# Side-chain swaps in a minibinder against an HD-GYP domain-containing protein

The site on this HD-GYP domain-containing protein posed a problem of mixed chemistry: its mostly helical surface set aromatic, aliphatic and methionine side chains among acids and bases. A binder had to cover the greasy parts without stranding charged groups away from water. All structures and binding outcomes here were predicted by computation, not measured in a laboratory.

Target sequence: MKDINKEIDIAFEKKFLDDFIVMLKLYKPYLHDKINQTGIISTMIGKALGIEEPQYYLAGYYANVGLMSVGNLISKSGHLTEDEYAVVKRHPVLGSEYLERKGLKLCADYTYFHHEMPDGSGYFKESNYPKEAAYINIADVFQGCVTPKPYRPPLTIREAIKATLDDYRSYIMIDQNEVAEIEKVLRAFYETL

Starting minibinder, 63 residues: MDEFIRKLIREGRLDALSSFFLANFFGIPEAREYLEARGFDVEALSKSIRAAVRYLRERGVEL

Predicted complex (target, then binder):
């Protein structure tokens, strides 16, 4: 089925995303860096691996949009109560539900699962999910490792690579040749900082 | 919606942009009610992010 409406929806969401990034830079700078840099790293991974699905490239930026629901909460203190953390953990659901209402089901799936891990230790305890969500998880985790936090300086490149990729070396979800290509991408991104 | 998010709304612990996103993009009725109670035209805010930011700034709302 040719779906011209899906192409229009994707184009609309790209323009929405552009405005969103500008707003974040001006009014939510911590969240801007999280969302924008995760999207950039995800895009670099996708290009290195030859991903052609346009919804993957949107998902790298939309993965953390749900954090707008708790923006003040995550930007002020380094320590969250258990109840506060439980709310933060719902950001993939909020973003995914928005994307499903837009008819962007692949983007919604990648967003929903981007905090899952191959061993089932993630937010929703799922181990069976699209590997595109794992690429976004890698981007998101690496971004967190190499940017300063209120409670710690950025990790070294060696520490960040270990923290980001070691969980994927033990599981078959991502081809080890792909893990090697992703490592090259992460190091290239690091050099731009 | 999560009881803790409702608590944040009731206590006024969310800023105007966060409340706007909860109301308009995430569809949370309590956030819409919160904005309407403060005199915001939620329909005008929902046109685009750029329009919403302009609307809030024109009314002196700190973002």
């Amino acid at each position: 089925m040719k779906d011209i409406n899906k192409e229009i929806d994707i184009a609309f969401e790209k323009k929405f995303l552009d405005d969103f990034i500008v707003m974040l830079k001006l009014y939510k700078p911590y969240l801007h860096d999280k969302i924008n840099q995760t999207g950039i790293i995800s895009t670099m991974i996708g290009k290195a691996l030859g991903i052609e699905e346009p919804q993957y490239y949107l998902a790298g930026y939309y993965a953390n949009v749900g954090l707008m629901s708790v923006g003040n909460l995550i930007s002020k203190s380094g320590h969250l109560t258990e109840d506060e953390y439980a709310v933060v953990k719902r950001h993939p659901v909020l973003g995914s539900e928005y994307l499903e209402r837009k008819g962007l089901k692949l983007c919604a799936d990648y967003t929903y699962f981007h905090h899952e891990m191959p061993d089932g230790s993630g937010y929703f305890k799922e181990s069976n999910y699209p590997k595109e969500a794992a690429y976004i998880n890698i981007a998101d985790v690496f971004q967190g490792c190499v940017t300063p936090k209120p409670y710690r300086p950025p990790l070294t490149i060696r520490e960040a690579i270990k923290a980001t990729l070691d969980d994927y070396r033990s599981y078959i979800m991502i081809d080890q040749n792909e893990v090697a290509e992703i490592e090259k991408v992460l190091r290239a991104f690091y050099e731009t900082l | 919606m999560d009881e803790f998010i409702r608590k944040l709304i009731r206590e006024g612990r969310l800023d105007a942009l966060s409340s706007f996103f909860l109301a308009n993009f995430f569809g949370i009725p309590e956030a819409r009610e919160y904005l309407e109670a403060r005199g915001f035209d939620v329909e005008a805010l929902s046109k685009s992010i750029r329009a919403a930011v302009r609307y809030l700034r024109e009314r002196g709302v700190e973002l």

## D15I and L17I

Swapping D15I and L17I into the starting design gave a predicted loss. Binder D15, in a loop, had formed a salt bridge with target K28 and a hydrogen bond to N72, while binder L17 in helix 2 lay against target M23 and K28. The variant could not be placed reliably. Losing the charge pair or putting a β-branched residue in the helix may have been responsible. The starting design remained the running best.

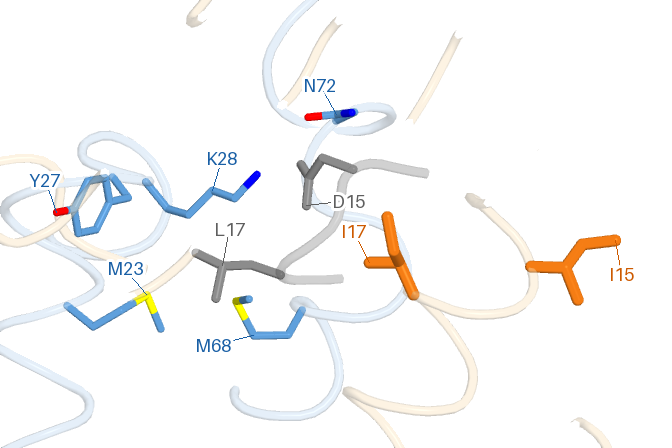
D15I and L17I, laid onto the earlier pose near target M23, K28 and N72, with old side chains gray, new ones orange and target residues blue. Each close-up shows one of several predicted models, with close polar atoms joined by dashes; the text follows the consensus of the predictions, so the two can differ.

## I5W, L22A and R50W

With I5W, L22A and R50W, the modelled interface improved. In helix 5, binder R50 had paired with target D19; W50 hydrogen-bonded to that acid and also covered target V22, M23 and L26. An indole offers an NH donor on a broad nonpolar ring, which plausibly suited this mixed patch. Binder W5 in helix 1 met target V87 as isoleucine had, and binder A22 in helix 2 only grazed target S69, where leucine had packed. No swap was tested alone, and all three entered the running best.

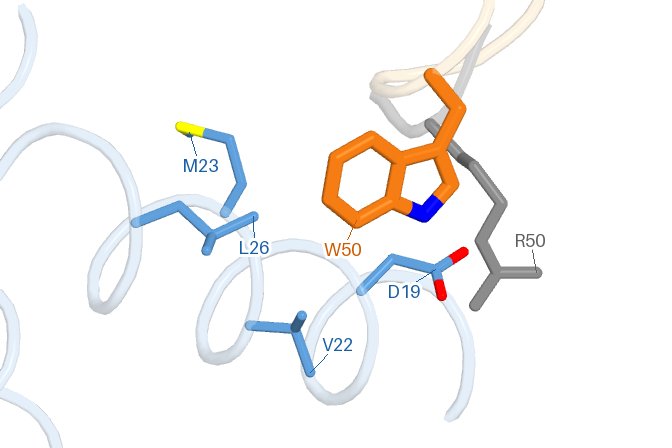
R50W beside target D19, V22, M23 and L26.

## A22D and F26Y

The helix 2 swaps A22D and F26Y brought a predicted loss and were dropped. Binder D22 gained a hydrogen bond to target S69, and binder Y26 bonded to the backbone of target V65 and G66, where phenylalanine had simply packed. These bonds may not have repaid the cost of stripping water from the new polar groups. Contacts shifted elsewhere too, with binder F4 leaving target D83 and E84.

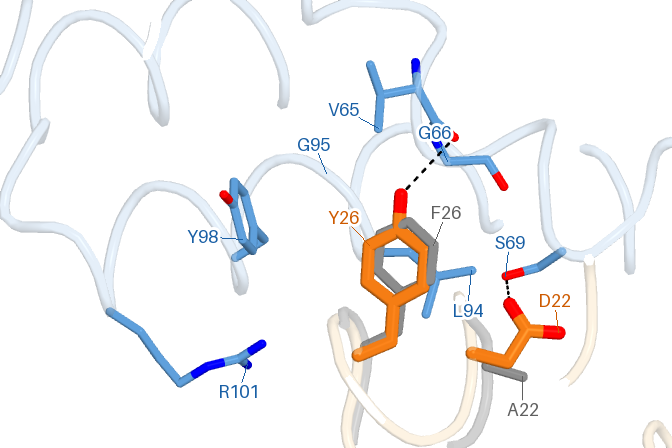
F26Y and A22D near target V65, G66, S69, L94 and Y98.

## F4N, F26M and W50E

A large predicted loss followed F4N, F26M and W50E, leaving the running best unchanged. Binder F4 in helix 1 had rested on target D83, E84 and V87, and binder F26 on target V65, G66, S69 and L94. No dependable binding mode emerged, perhaps because aromatic surface vanished from three helices while an acid replaced the partner of target D19.

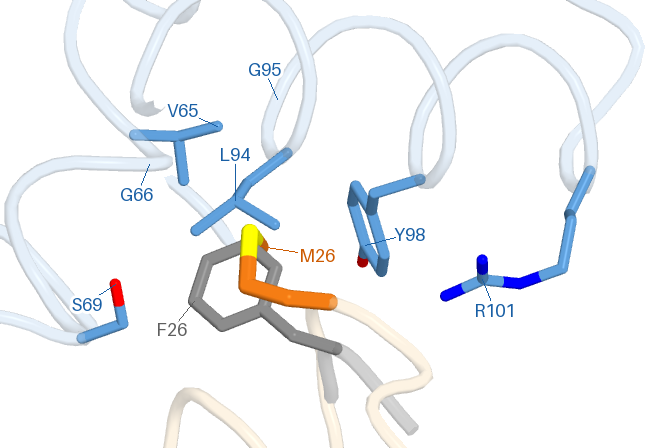
F26M near target V65, G66, S69 and L94.

## F25H, I49N and W50E

The modelled interface deteriorated sharply under F25H, I49N and W50E, which were discarded. Binder F25 in helix 2 had touched target F16, V65 and Y98, and binder I49 in helix 5 had touched target F16, D19, F20 and M23. The new contacts were uncertain, but polar replacements probably matched this largely greasy patch poorly.

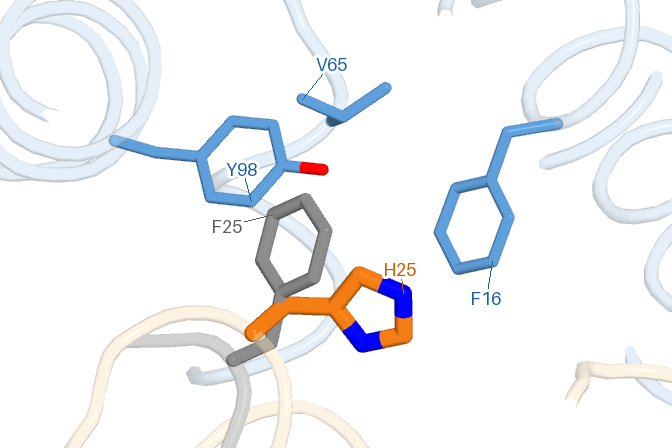
F25H with target F16, V65 and Y98.

## D15S, I49A and W50E

Combining D15S, I49A and W50E caused a large predicted loss, and the running best stood. The binder had no well-defined position. Serine could not keep the salt bridge to target K28, alanine offered less bulk to target F20 and M23, and glutamate risked repelling target D19.

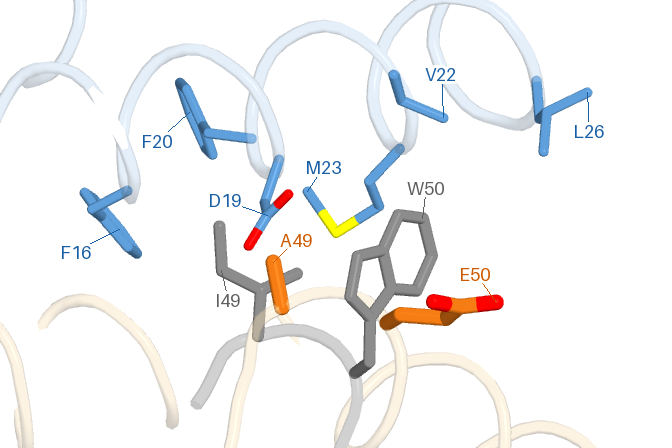
I49A and W50E near target F16, D19, F20 and M23.

## F26Y, I49S and W50P

The variant carrying F26Y, I49S and W50P suffered a large predicted loss and was set aside. No trustworthy complex was obtained. Proline lacks a backbone NH and may have distorted helix 5, just where binder I49 and W50 had covered target M23. Serine also removed nonpolar surface, and tyrosine added a hydroxyl to the ring facing target V65.

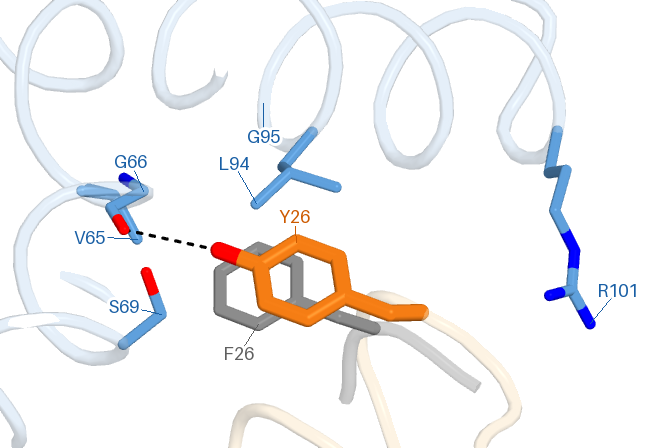
F26Y near target V65, G66, S69 and L94.

## D2E, A22G and F26A

After D2E, A22G and F26A, the modelled interface deteriorated greatly, so none was kept. Binder D2 in helix 1 had formed a salt bridge with target R90, and glutamate preserved that charge. With no reliable arrangement to inspect, the likelier causes were removal of the ring over target V65 and L94, and loosening of helix 2 by glycine.

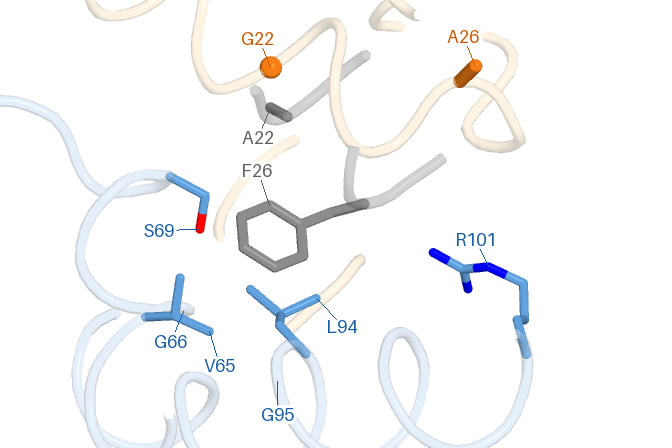
F26A and A22G, laid onto the earlier pose near target V65, G66, S69 and L94.

## W5Y, S18A and F21Y

Together, W5Y, S18A and F21Y produced a large predicted loss and were not retained. In helix 2, binder S18 had hydrogen-bonded to the backbone of target M68, and binder F21 had nestled among target F20, M23 and M68. The variant's placement was unresolved. Deleting a bonded hydroxyl, adding one in a greasy pocket, or shrinking the ring on target V87 could each have contributed.

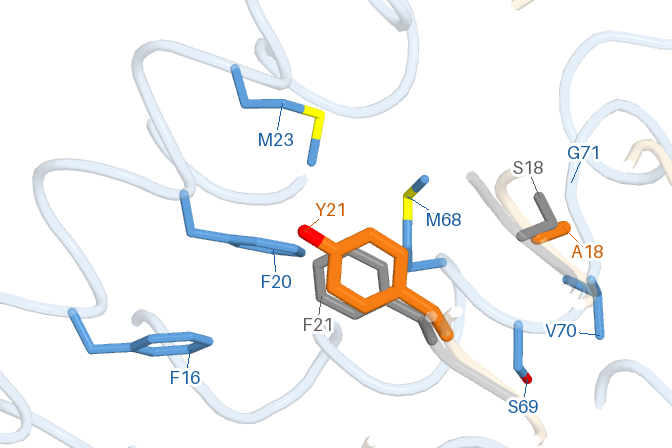
F21Y and S18A near target F20, M23, M68 and S69.

## W5I, A37S and W50E

The swaps W5I, A37S and W50E led to a large predicted loss, and the running best held. No convincing complex formed. Isoleucine restored the starting residue against target V87, and binder A37 in helix 3 had lacked any steady target contact. Suspicion therefore fell mainly on W50E, which removed the cover over target V22, M23 and L26.

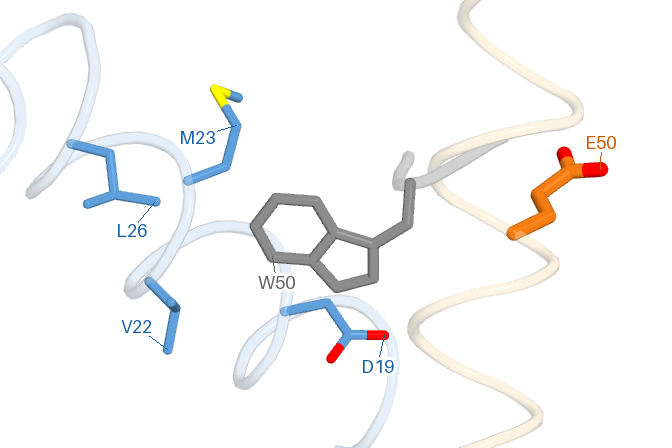
W50E, laid onto the earlier pose beside target D19, V22, M23 and L26.

## F25Y and A37S

Pairing F25Y with A37S yielded a predicted gain, and both were carried forward. Binder Y25 kept its packing with target F16 and Y98 and the backbone hydrogen bond to target R101, but left target V65. Binder S37 still made no steady contact. Elsewhere, binder L17 reached target M23 and binder F26 reached target Y98. Helix 2 may have seated better, though the swapped residues' own contacts did not explain the gain.

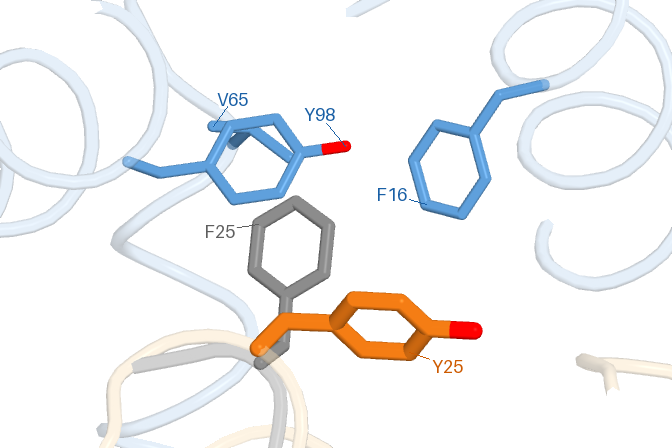
F25Y with target F16, V65 and Y98.

## D2S and S19V

The modelled interface improved with D2S and S19V, and this variant became the running best. Binder D2 had by now only brushed target R90, and neither S2 nor V19, in binder helix 2, engaged the target steadily. Binder F4, W5 and L8 gained contacts with target A86, V70 and V87 respectively, while others disappeared, including the bond from binder S18 to target M68. Any benefit was probably indirect.

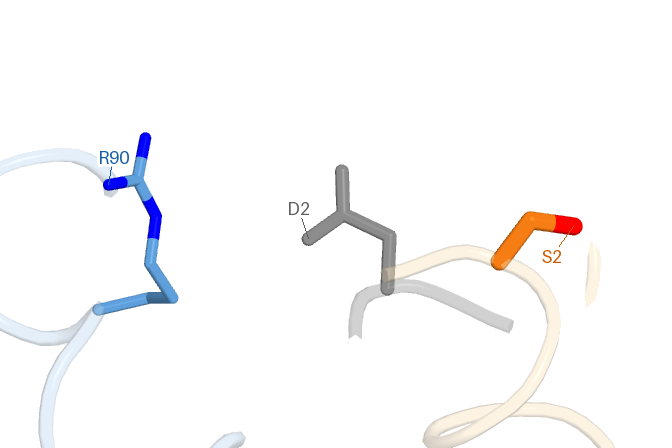
D2S near target R90.

## R13P, L17V and W50E

Introducing R13P, L17V and W50E resulted in a large predicted loss, so the variant was dropped. Binder loop residue R13 had formed salt bridges with target D83 and E84 and a backbone hydrogen bond to target N72, while binder L17 lay against target Y27 and M68. The new geometry was undetermined. Proline removed the charge and valine shortened the reach, but their effects could not be separated from that of W50E.

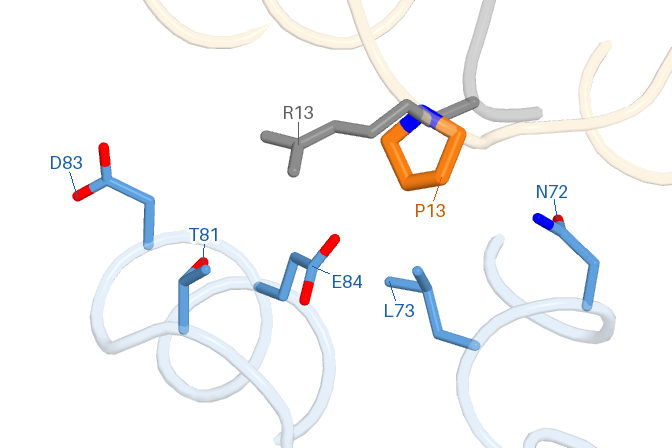
R13P near target N72, L73, D83 and E84.

## L14H, F26Y and W50P

With L14H, F26Y and W50P, the modelled interface deteriorated severely, and the running best stayed. Binder L14, in the loop, had leaned on target V70 and L73, a nonpolar pair probably less suited to histidine. No credible binding mode remained, and proline in helix 5 or the hydroxyl at binder position 26 could also have been responsible.

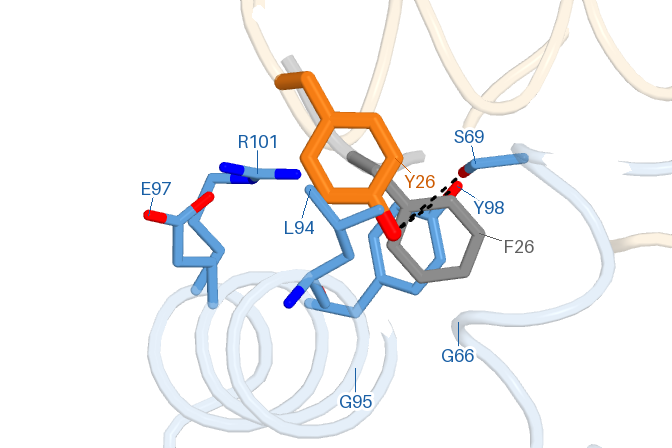
F26Y near target G66, S69, L94 and Y98.

## R13K, I49V and W50F

The swaps R13K, I49V and W50F gave a large predicted loss and were rejected, conservative as they were. Binder K13 paired with target E84 but lost arginine's links to target D83 and N72. Binder V49 kept isoleucine's neighbors with less bulk. Binder F50 still covered target V22 and M23, but neither reached target L26 nor hydrogen-bonded to target D19. This suggested that reach and donor groups mattered beyond charge or aromaticity alone.

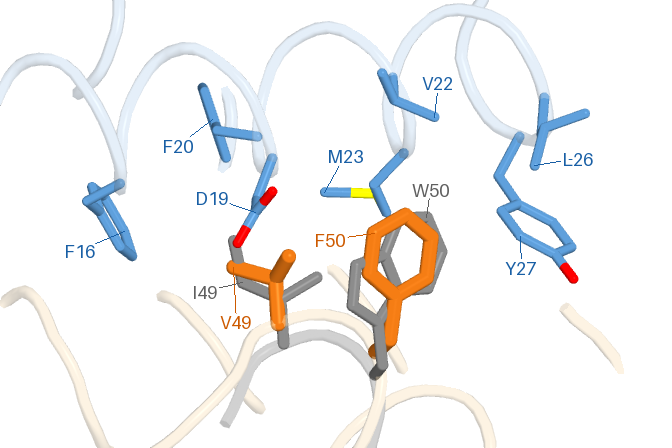
W50F and I49V near target F16, D19, F20, V22, M23 and L26.

## F4L and L14E

A large predicted loss accompanied F4L and L14E, and neither was adopted. Binder L4 touched target D83 and V87 instead of D83 and A86. Binder E14 hydrogen-bonded to the backbone of target N72 and L73 but gave up leucine's packing against L73, and binder R13 lost its salt bridge to target D83. Holding a carboxylate against this nonpolar spot may have cost more than the new bonds returned.

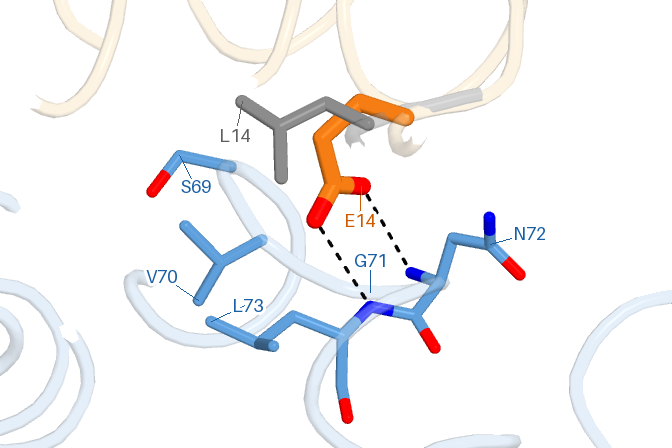
L14E near target V70, N72 and L73.

## The design with D2S, I5W, S19V, L22A, F25Y, A37S and R50W

The overall best carried these seven swaps and showed a large predicted gain over the start, with a confidently modelled interface.

Final sequence: MSEFWRKLIREGRLDALSVFFAANYFGIPEAREYLESRGFDVEALSKSIWAAVRYLRERGVEL

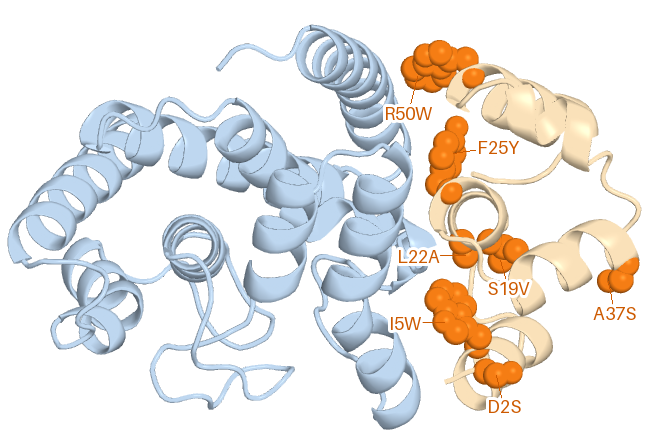
The final complex, with the target pale blue, the binder pale orange and side chains that differ from the start as orange spheres.

## What the predictions favored

The predictions favored a hydrophobic core of binder F21, Y25, F26 and I49 against target F16, F20, M23, V65, M68, L94 and Y98. At binder position 50 they favored tryptophan, which combined nonpolar cover with a hydrogen bond to target D19. Around this core, binder F4 and W5 supplied rings near target A86 and V87, binder L14 covered target V70 and L73, and a small binder A22 sat against target S69. Binder R13 matched target D83 and E84, binder D15 matched target K28, and binder S18 bonded to target G71 and N72.

The changes to avoid, judged only from combined swaps, were glutamate or proline at binder position 50, smaller or polar residues at 49, polar residues at 14, and tyrosine, methionine or alanine at 26. Tyrosine belonged to a predicted gain at 25 but only to losses at 21 and 26, and extra hydrogen bonds did not guarantee a better modelled interface.